Biochemist: The target is a DUF3102 domain-containing protein from Rhizobium, possibly just one domain of it: MRQIHVEGVGIMRELTDWEMMRLNKLRGPNKAIAPMAFGLGMTYRQYRKLTPEQQRACWEASNDLTRPEGDMKLKRAR

The starting binder is a nanobody: QVQLVESGGGLVQAGDSLRLSCAASGRTSGIKYSGWFRQALGKEREFVAVINLSSGSTYYTDSVKGRFTISRDNAKNTVYLQMNSLKPEDTAVYYCARGFIIDRDWISYPSFYRYWGQGTQVTVSS

Where do they meet?

Structural biologist: All structures and binding effects here are computed, not measured. Numbering runs sequentially along each chain, without an antibody scheme. The site is mostly helical. The binder's CDR3 loop covers target residues including Asp17, Met20, Leu23, Lys31, Pro35 and Asn63, while its framework meets the target's Thr66, Arg67, Pro68 and Asp71.

Biochemist: What does mutating binder Phe112 to Trp do?

Structural biologist: Phe112 rests against the target's Leu23, Lys31 and Pro35. The variant is predicted to bind more weakly. It has no reliable pose, so I can only suggest that the larger ring fits poorly.

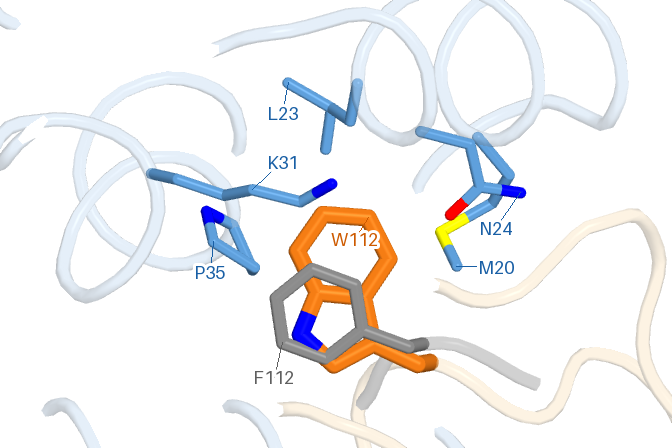
Phe112 to Trp, with the old side chain gray, the new one orange, and target residues including Leu23, Lys31 and Pro35 blue. Each close-up shows one of several predicted models, with close polar atoms joined by dashes; a bond that most other predictions lack is treated as absent in the text.

Biochemist: And Phe112 to Thr?

Structural biologist: Replacing that same ring is again expected to hurt, so Phe stays. The pose is uncertain, but a short, polar side chain probably cannot cover this nonpolar patch.

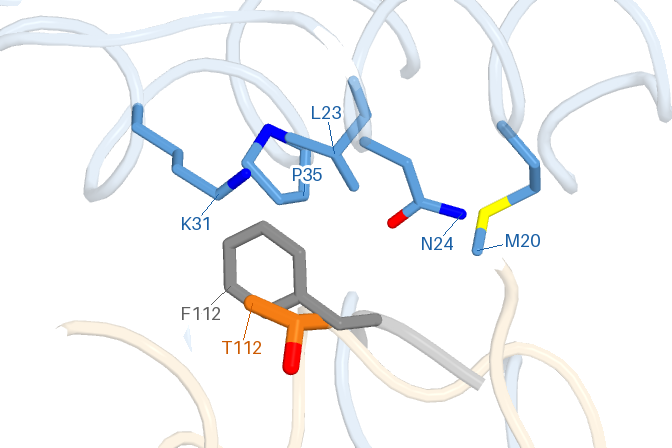
Phe112 to Thr, with target Leu23, Lys31 and Pro35.

Biochemist: What about Ser111 to Pro?

Structural biologist: Ser111 touches the target's Pro35 and hydrogen-bonds to its Ser62 and Asn63. Predicted affinity is higher, and this becomes the working design, on which further mutations are made. Proline gives up the hydrogen bonds but nestles against the same residues and target Trp59, which binder Tyr109 now touches too. Nonpolar packing and a stiffer loop may outweigh the lost bonds.

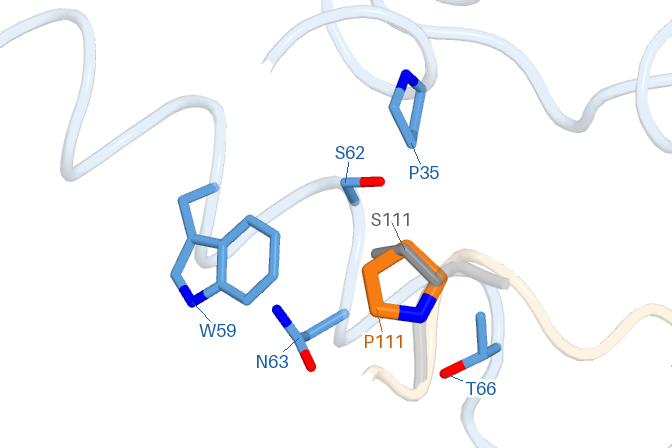
Ser111 to Pro, with target Pro35, Trp59, Ser62 and Asn63.

Biochemist: How does Arg114 to Lys fare?

Structural biologist: Arg114 lies against target Asp17 and Met20, forming a salt bridge with the aspartate. The mutation is predicted to be beneficial and is kept. Lysine retains the bridge and the Met20 contact, adds a bridge to target Glu14 and touches Thr16, although binder Arg45 loses its packing against target Arg67. Lysine's compact charged tip may sit better between the acidic side chains.

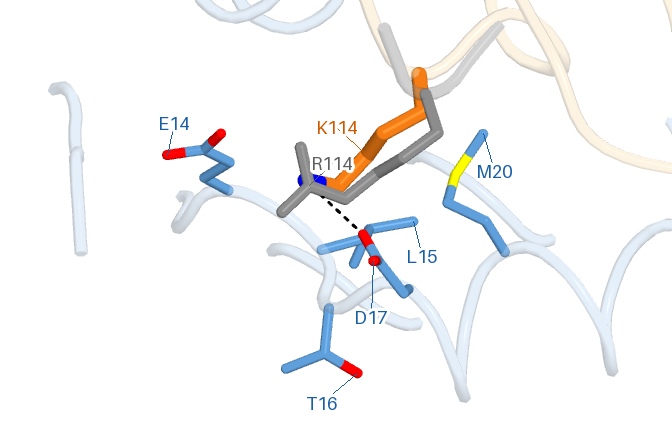
Arg114 to Lys, with target Glu14, Thr16, Asp17 and Met20.

Biochemist: With Pro111 and Lys114 in place, what does Phe112 to Trp do?

Structural biologist: Phe112 still sits against target Leu23, Lys31 and Pro35. This variant is a much poorer predicted binder than the working design. No dependable pose emerges, and the extra bulk remains a plausible cause.

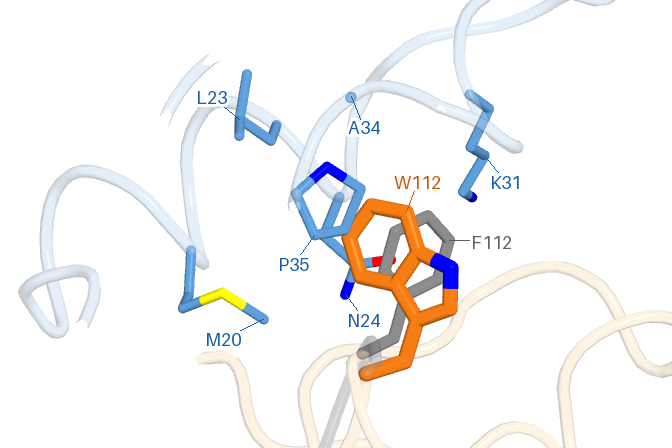
Phe112 to Trp, with target Leu23, Lys31, Ala34 and Pro35.

Biochemist: Suppose we change Pro111 to Asp.

Structural biologist: Pro111 leans on the target's Pro35 and Trp59. The mutation is predicted to be strongly deleterious. The complex cannot be modelled with confidence, but burying a charge beside those rings would probably be costly, as would losing proline's rigidity.

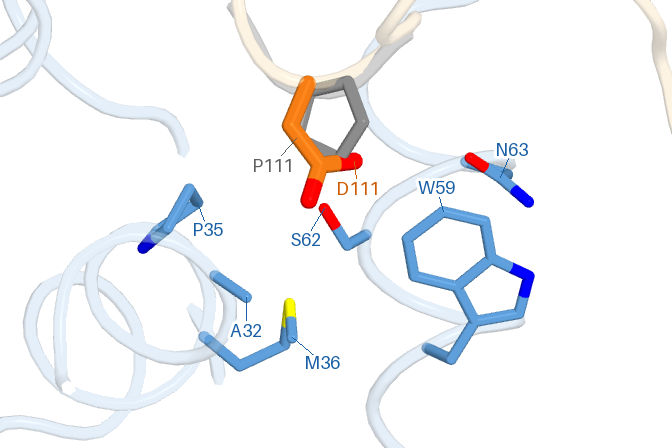
Pro111 to Asp, laid onto the earlier design's pose, with target Pro35, Trp59, Ser62 and Asn63.

Biochemist: What happens with Tyr115 to Phe?

Structural biologist: Tyr115 hydrogen-bonds to target Asp17. Predicted affinity is far lower. Phenylalanine only grazes Asp17, and binder Lys114 loses contact with target Thr16. Since the mutation removes just a hydroxyl, that group's bond to the carboxylate appears important.

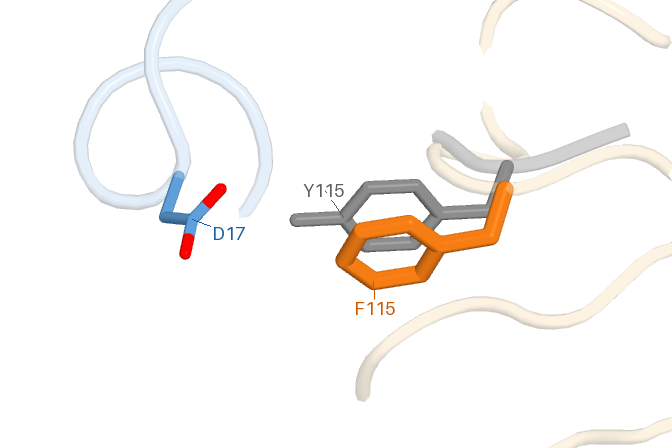
Tyr115 to Phe, with target Asp17.

Biochemist: And Trp106 to Glu?

Structural biologist: Trp106 covers the target's Lys31 and Ala32. The variant is predicted to bind much more weakly. Glutamate still touches Lys31 and forms a salt bridge with it, and binder Lys114 gains a hydrogen bond to the backbone of target Leu15, but the Ala32 contact disappears. A charge pair that competes with water seems a poor substitute for a broad ring.

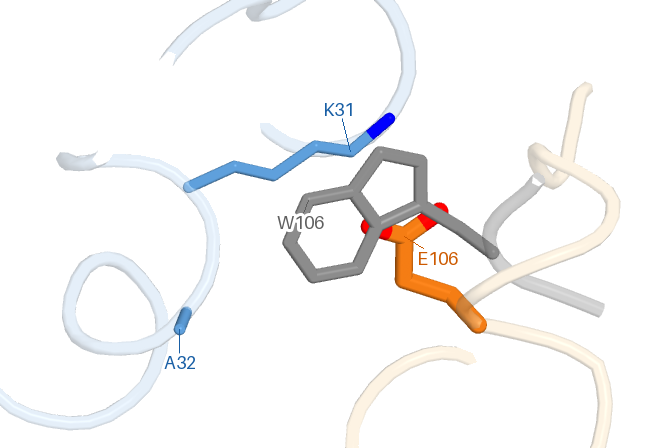
Trp106 to Glu, with target Lys31 and Ala32.

Biochemist: What about Phe100 to Val?

Structural biologist: Phe100 spans target Asp17, Met20 and Met21. Valine is expected to hurt greatly. There is no trustworthy pose to inspect, though methionines pack well against aromatic rings, and valine is probably too short to reach across them.

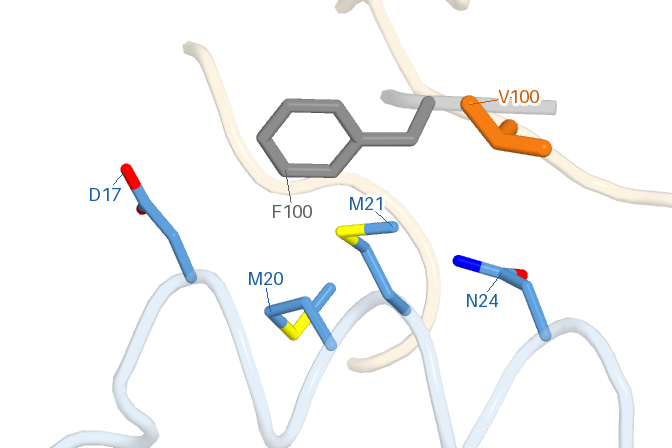
Phe100 to Val, with target Asp17, Met20 and Met21.

Biochemist: How about Ile102 to Ser together with Tyr115 to Met?

Structural biologist: Ile102 only brushes target Asn24, while Tyr115 bonds to target Asp17. The pair gives a far poorer predicted binder, whose placement is uncertain. Neither mutation is isolated, but losing the tyrosine hydroxyl is a reasonable suspect, given the Phe115 result.

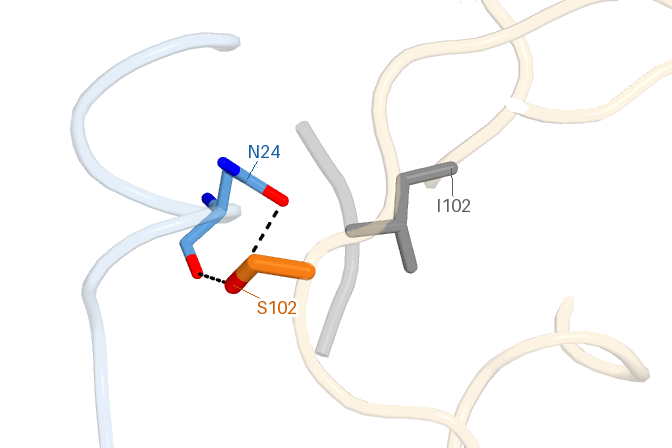
Ile102 to Ser, with target Asn24.

Biochemist: And Ile102 to Thr with Trp106 to Tyr?

Structural biologist: Ile102 again has only a glancing contact with target Asn24, and Trp106 lies over target Lys31 and Ala32. This variant is predicted to bind more tightly, so both mutations join the working design. Thr102 hydrogen-bonds to the Asn24 backbone, and Tyr106 preserves the tryptophan's contacts. Binder Tyr95 also regains a hydrogen bond to target Asp71. Adding a polar contact while keeping aromatic cover may explain the gain, but neither mutation can be credited alone.

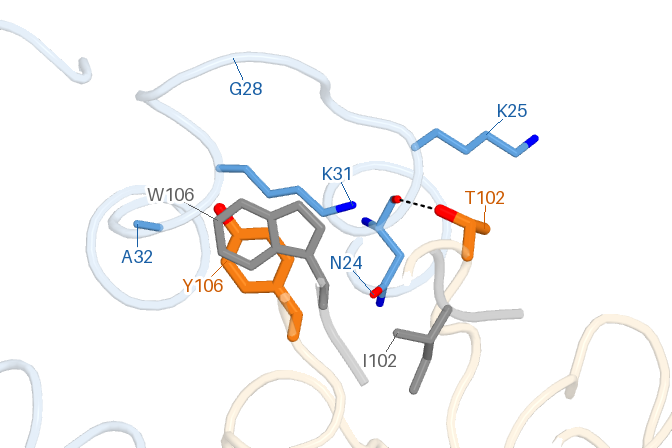
Ile102 to Thr and Trp106 to Tyr, with target Asn24, Lys31 and Ala32.

Biochemist: What does Ser108 to Lys do?

Structural biologist: Ser108 makes no consistent contact with the target. The mutation is expected to help, and it is carried forward. Lysine finds no steady partner either, so the contacts do not explain the gain.

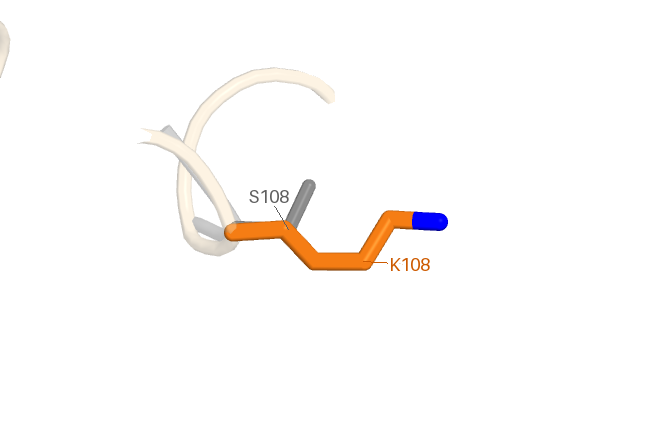
Ser108 to Lys, with no target residue close enough to be drawn.

Biochemist: What if Phe100 to Tyr is combined with Phe112 to Trp?

Structural biologist: On the target, Phe100 meets Asp17, Met20 and Met21, and Phe112 meets Leu23, Lys31 and Pro35. The combination is predicted to be about neutral, so the working design stands. Tyr100 keeps its neighbours, hydrogen-bonds to Asp17 and reaches target Asn24. Trp112 trades Lys31 for target Ala32 and Trp59, and its backbone bonds to Asn24. Binder Pro110 now presses on target Thr66, while binder Lys114 loses its Asp17 salt bridge and bonds to the backbone of target Leu15. Gains and losses may cancel.

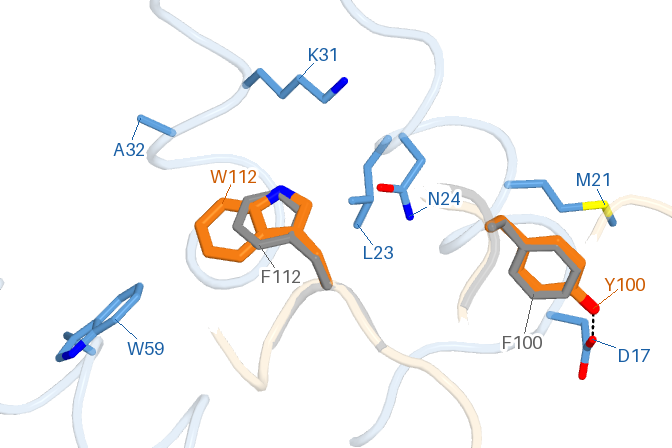
Phe100 to Tyr and Phe112 to Trp, with target Asp17, Met21, Leu23, Asn24 and Trp59.

Biochemist: And Phe112 to Trp alone in this working design?

Structural biologist: Phe112 starts from the same contacts with target Leu23, Lys31 and Pro35. Predicted affinity is much lower. Tryptophan again leaves Lys31 and reaches target Ala32 and Trp59. In the framework, Glu44 comes close to the like-charged target Glu60, and Arg45 stops packing against target Thr66, so the larger ring may shift the whole binder. The comparison suggests that Tyr100 offsets the cost of Trp112, though it does not show what Tyr100 would do alone.

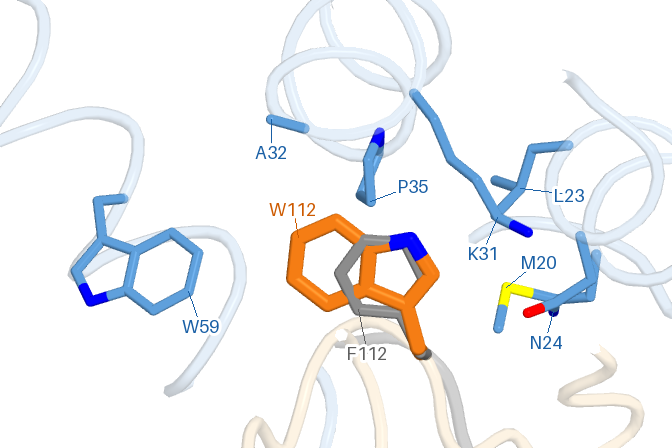
Phe112 to Trp, with target Leu23, Lys31, Ala32, Pro35 and Trp59.

Biochemist: What about Ser55 to Gly alongside Phe112 to Trp?

Structural biologist: Ser55, in CDR2, has no stable target contact, and Phe112 occupies its usual patch. The pair is predicted to be deleterious, though less so than Trp112 alone. Gly55 also lacks a steady partner. Trp112 touches target Leu23, Lys31, Ala32, Pro35 and Trp59, and its backbone bonds to target Asn24, so touching more residues need not mean fitting better. How glycine might soften the loss is unclear.

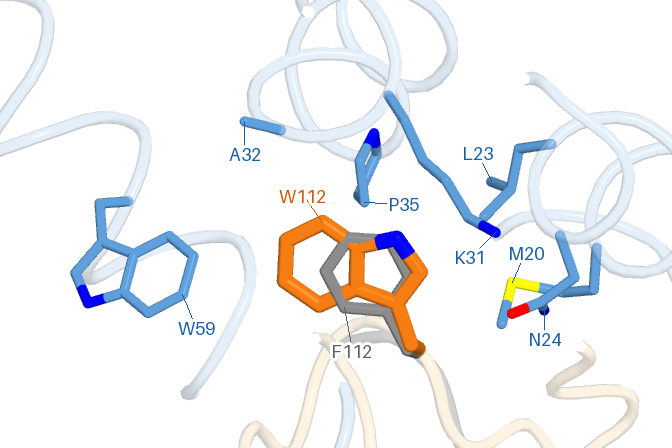
Phe112 to Trp, with target Leu23, Asn24, Lys31, Pro35 and Trp59.

Biochemist: How does Ile101 to Val with Pro110 to Phe fare?

Structural biologist: Both original residues make only light contact, Ile101 with target Asn24 and Pro110 with target Asn63 and Thr66. The variant is predicted to bind far more weakly. Val101 stays marginal, while Phe110 lies against target Trp59 and Asn63. Binder Phe100 and Thr102 form new hydrogen bonds to Asn24, but Thr102 loses its bond to that residue's backbone. In the framework, Arg45 and Tyr95 lose their packing against target Thr66 and Pro68, respectively. A reshaped loop may displace the framework, although the two mutations cannot be separated.

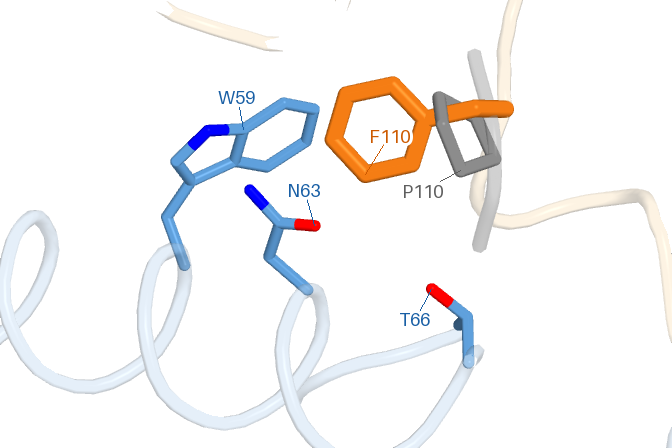
Pro110 to Phe, with target Trp59, Asn63 and Thr66.

Biochemist: Which design is best overall?

Structural biologist: The one carrying Ile102 to Thr, Trp106 to Tyr, Ser108 to Lys, Ser111 to Pro and Arg114 to Lys. It is a far better predicted binder than the start, with a confidently modelled interface: QVQLVESGGGLVQAGDSLRLSCAASGRTSGIKYSGWFRQALGKEREFVAVINLSSGSTYYTDSVKGRFTISRDNAKNTVYLQMNSLKPEDTAVYYCARGFITDRDYIKYPPFYKYWGQGTQVTVSS

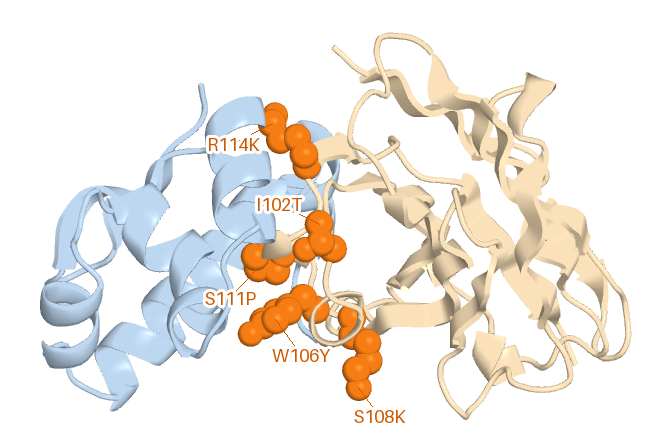
The whole final complex, with the target pale blue, the binder pale orange, and side chains that differ from the start as orange spheres.

Biochemist: So what does this target want from a binder?

Structural biologist: The predictions favor a CDR3 that lays rings over the target's nonpolar surfaces: an aromatic at binder position 100 against Met20 and Met21, another at 106 over Lys31 and Ala32, proline at 111 against Pro35 and Trp59, and phenylalanine at 112 against Leu23, Lys31 and Pro35.

Around these, they favor Lys114 and the Tyr115 hydroxyl facing target Asp17. Thr102, which bonds to the backbone of target Asn24, is favored in combination with Tyr106, and Lys108 is favored without an evident contact. The framework's Gln39, Glu44, Arg45, Tyr95 and Trp116 complete the modelled interface along the target's stretch from Asn63 to Asp71.

The predictions argue against small side chains at binder positions 100 and 112, acidic ones at 106 and 111, and losing the hydroxyl at 115. Tryptophan at 112 at best breaks even, when paired with Tyr100, and extra loop contacts appear to be a poor trade when they cost the framework its packing.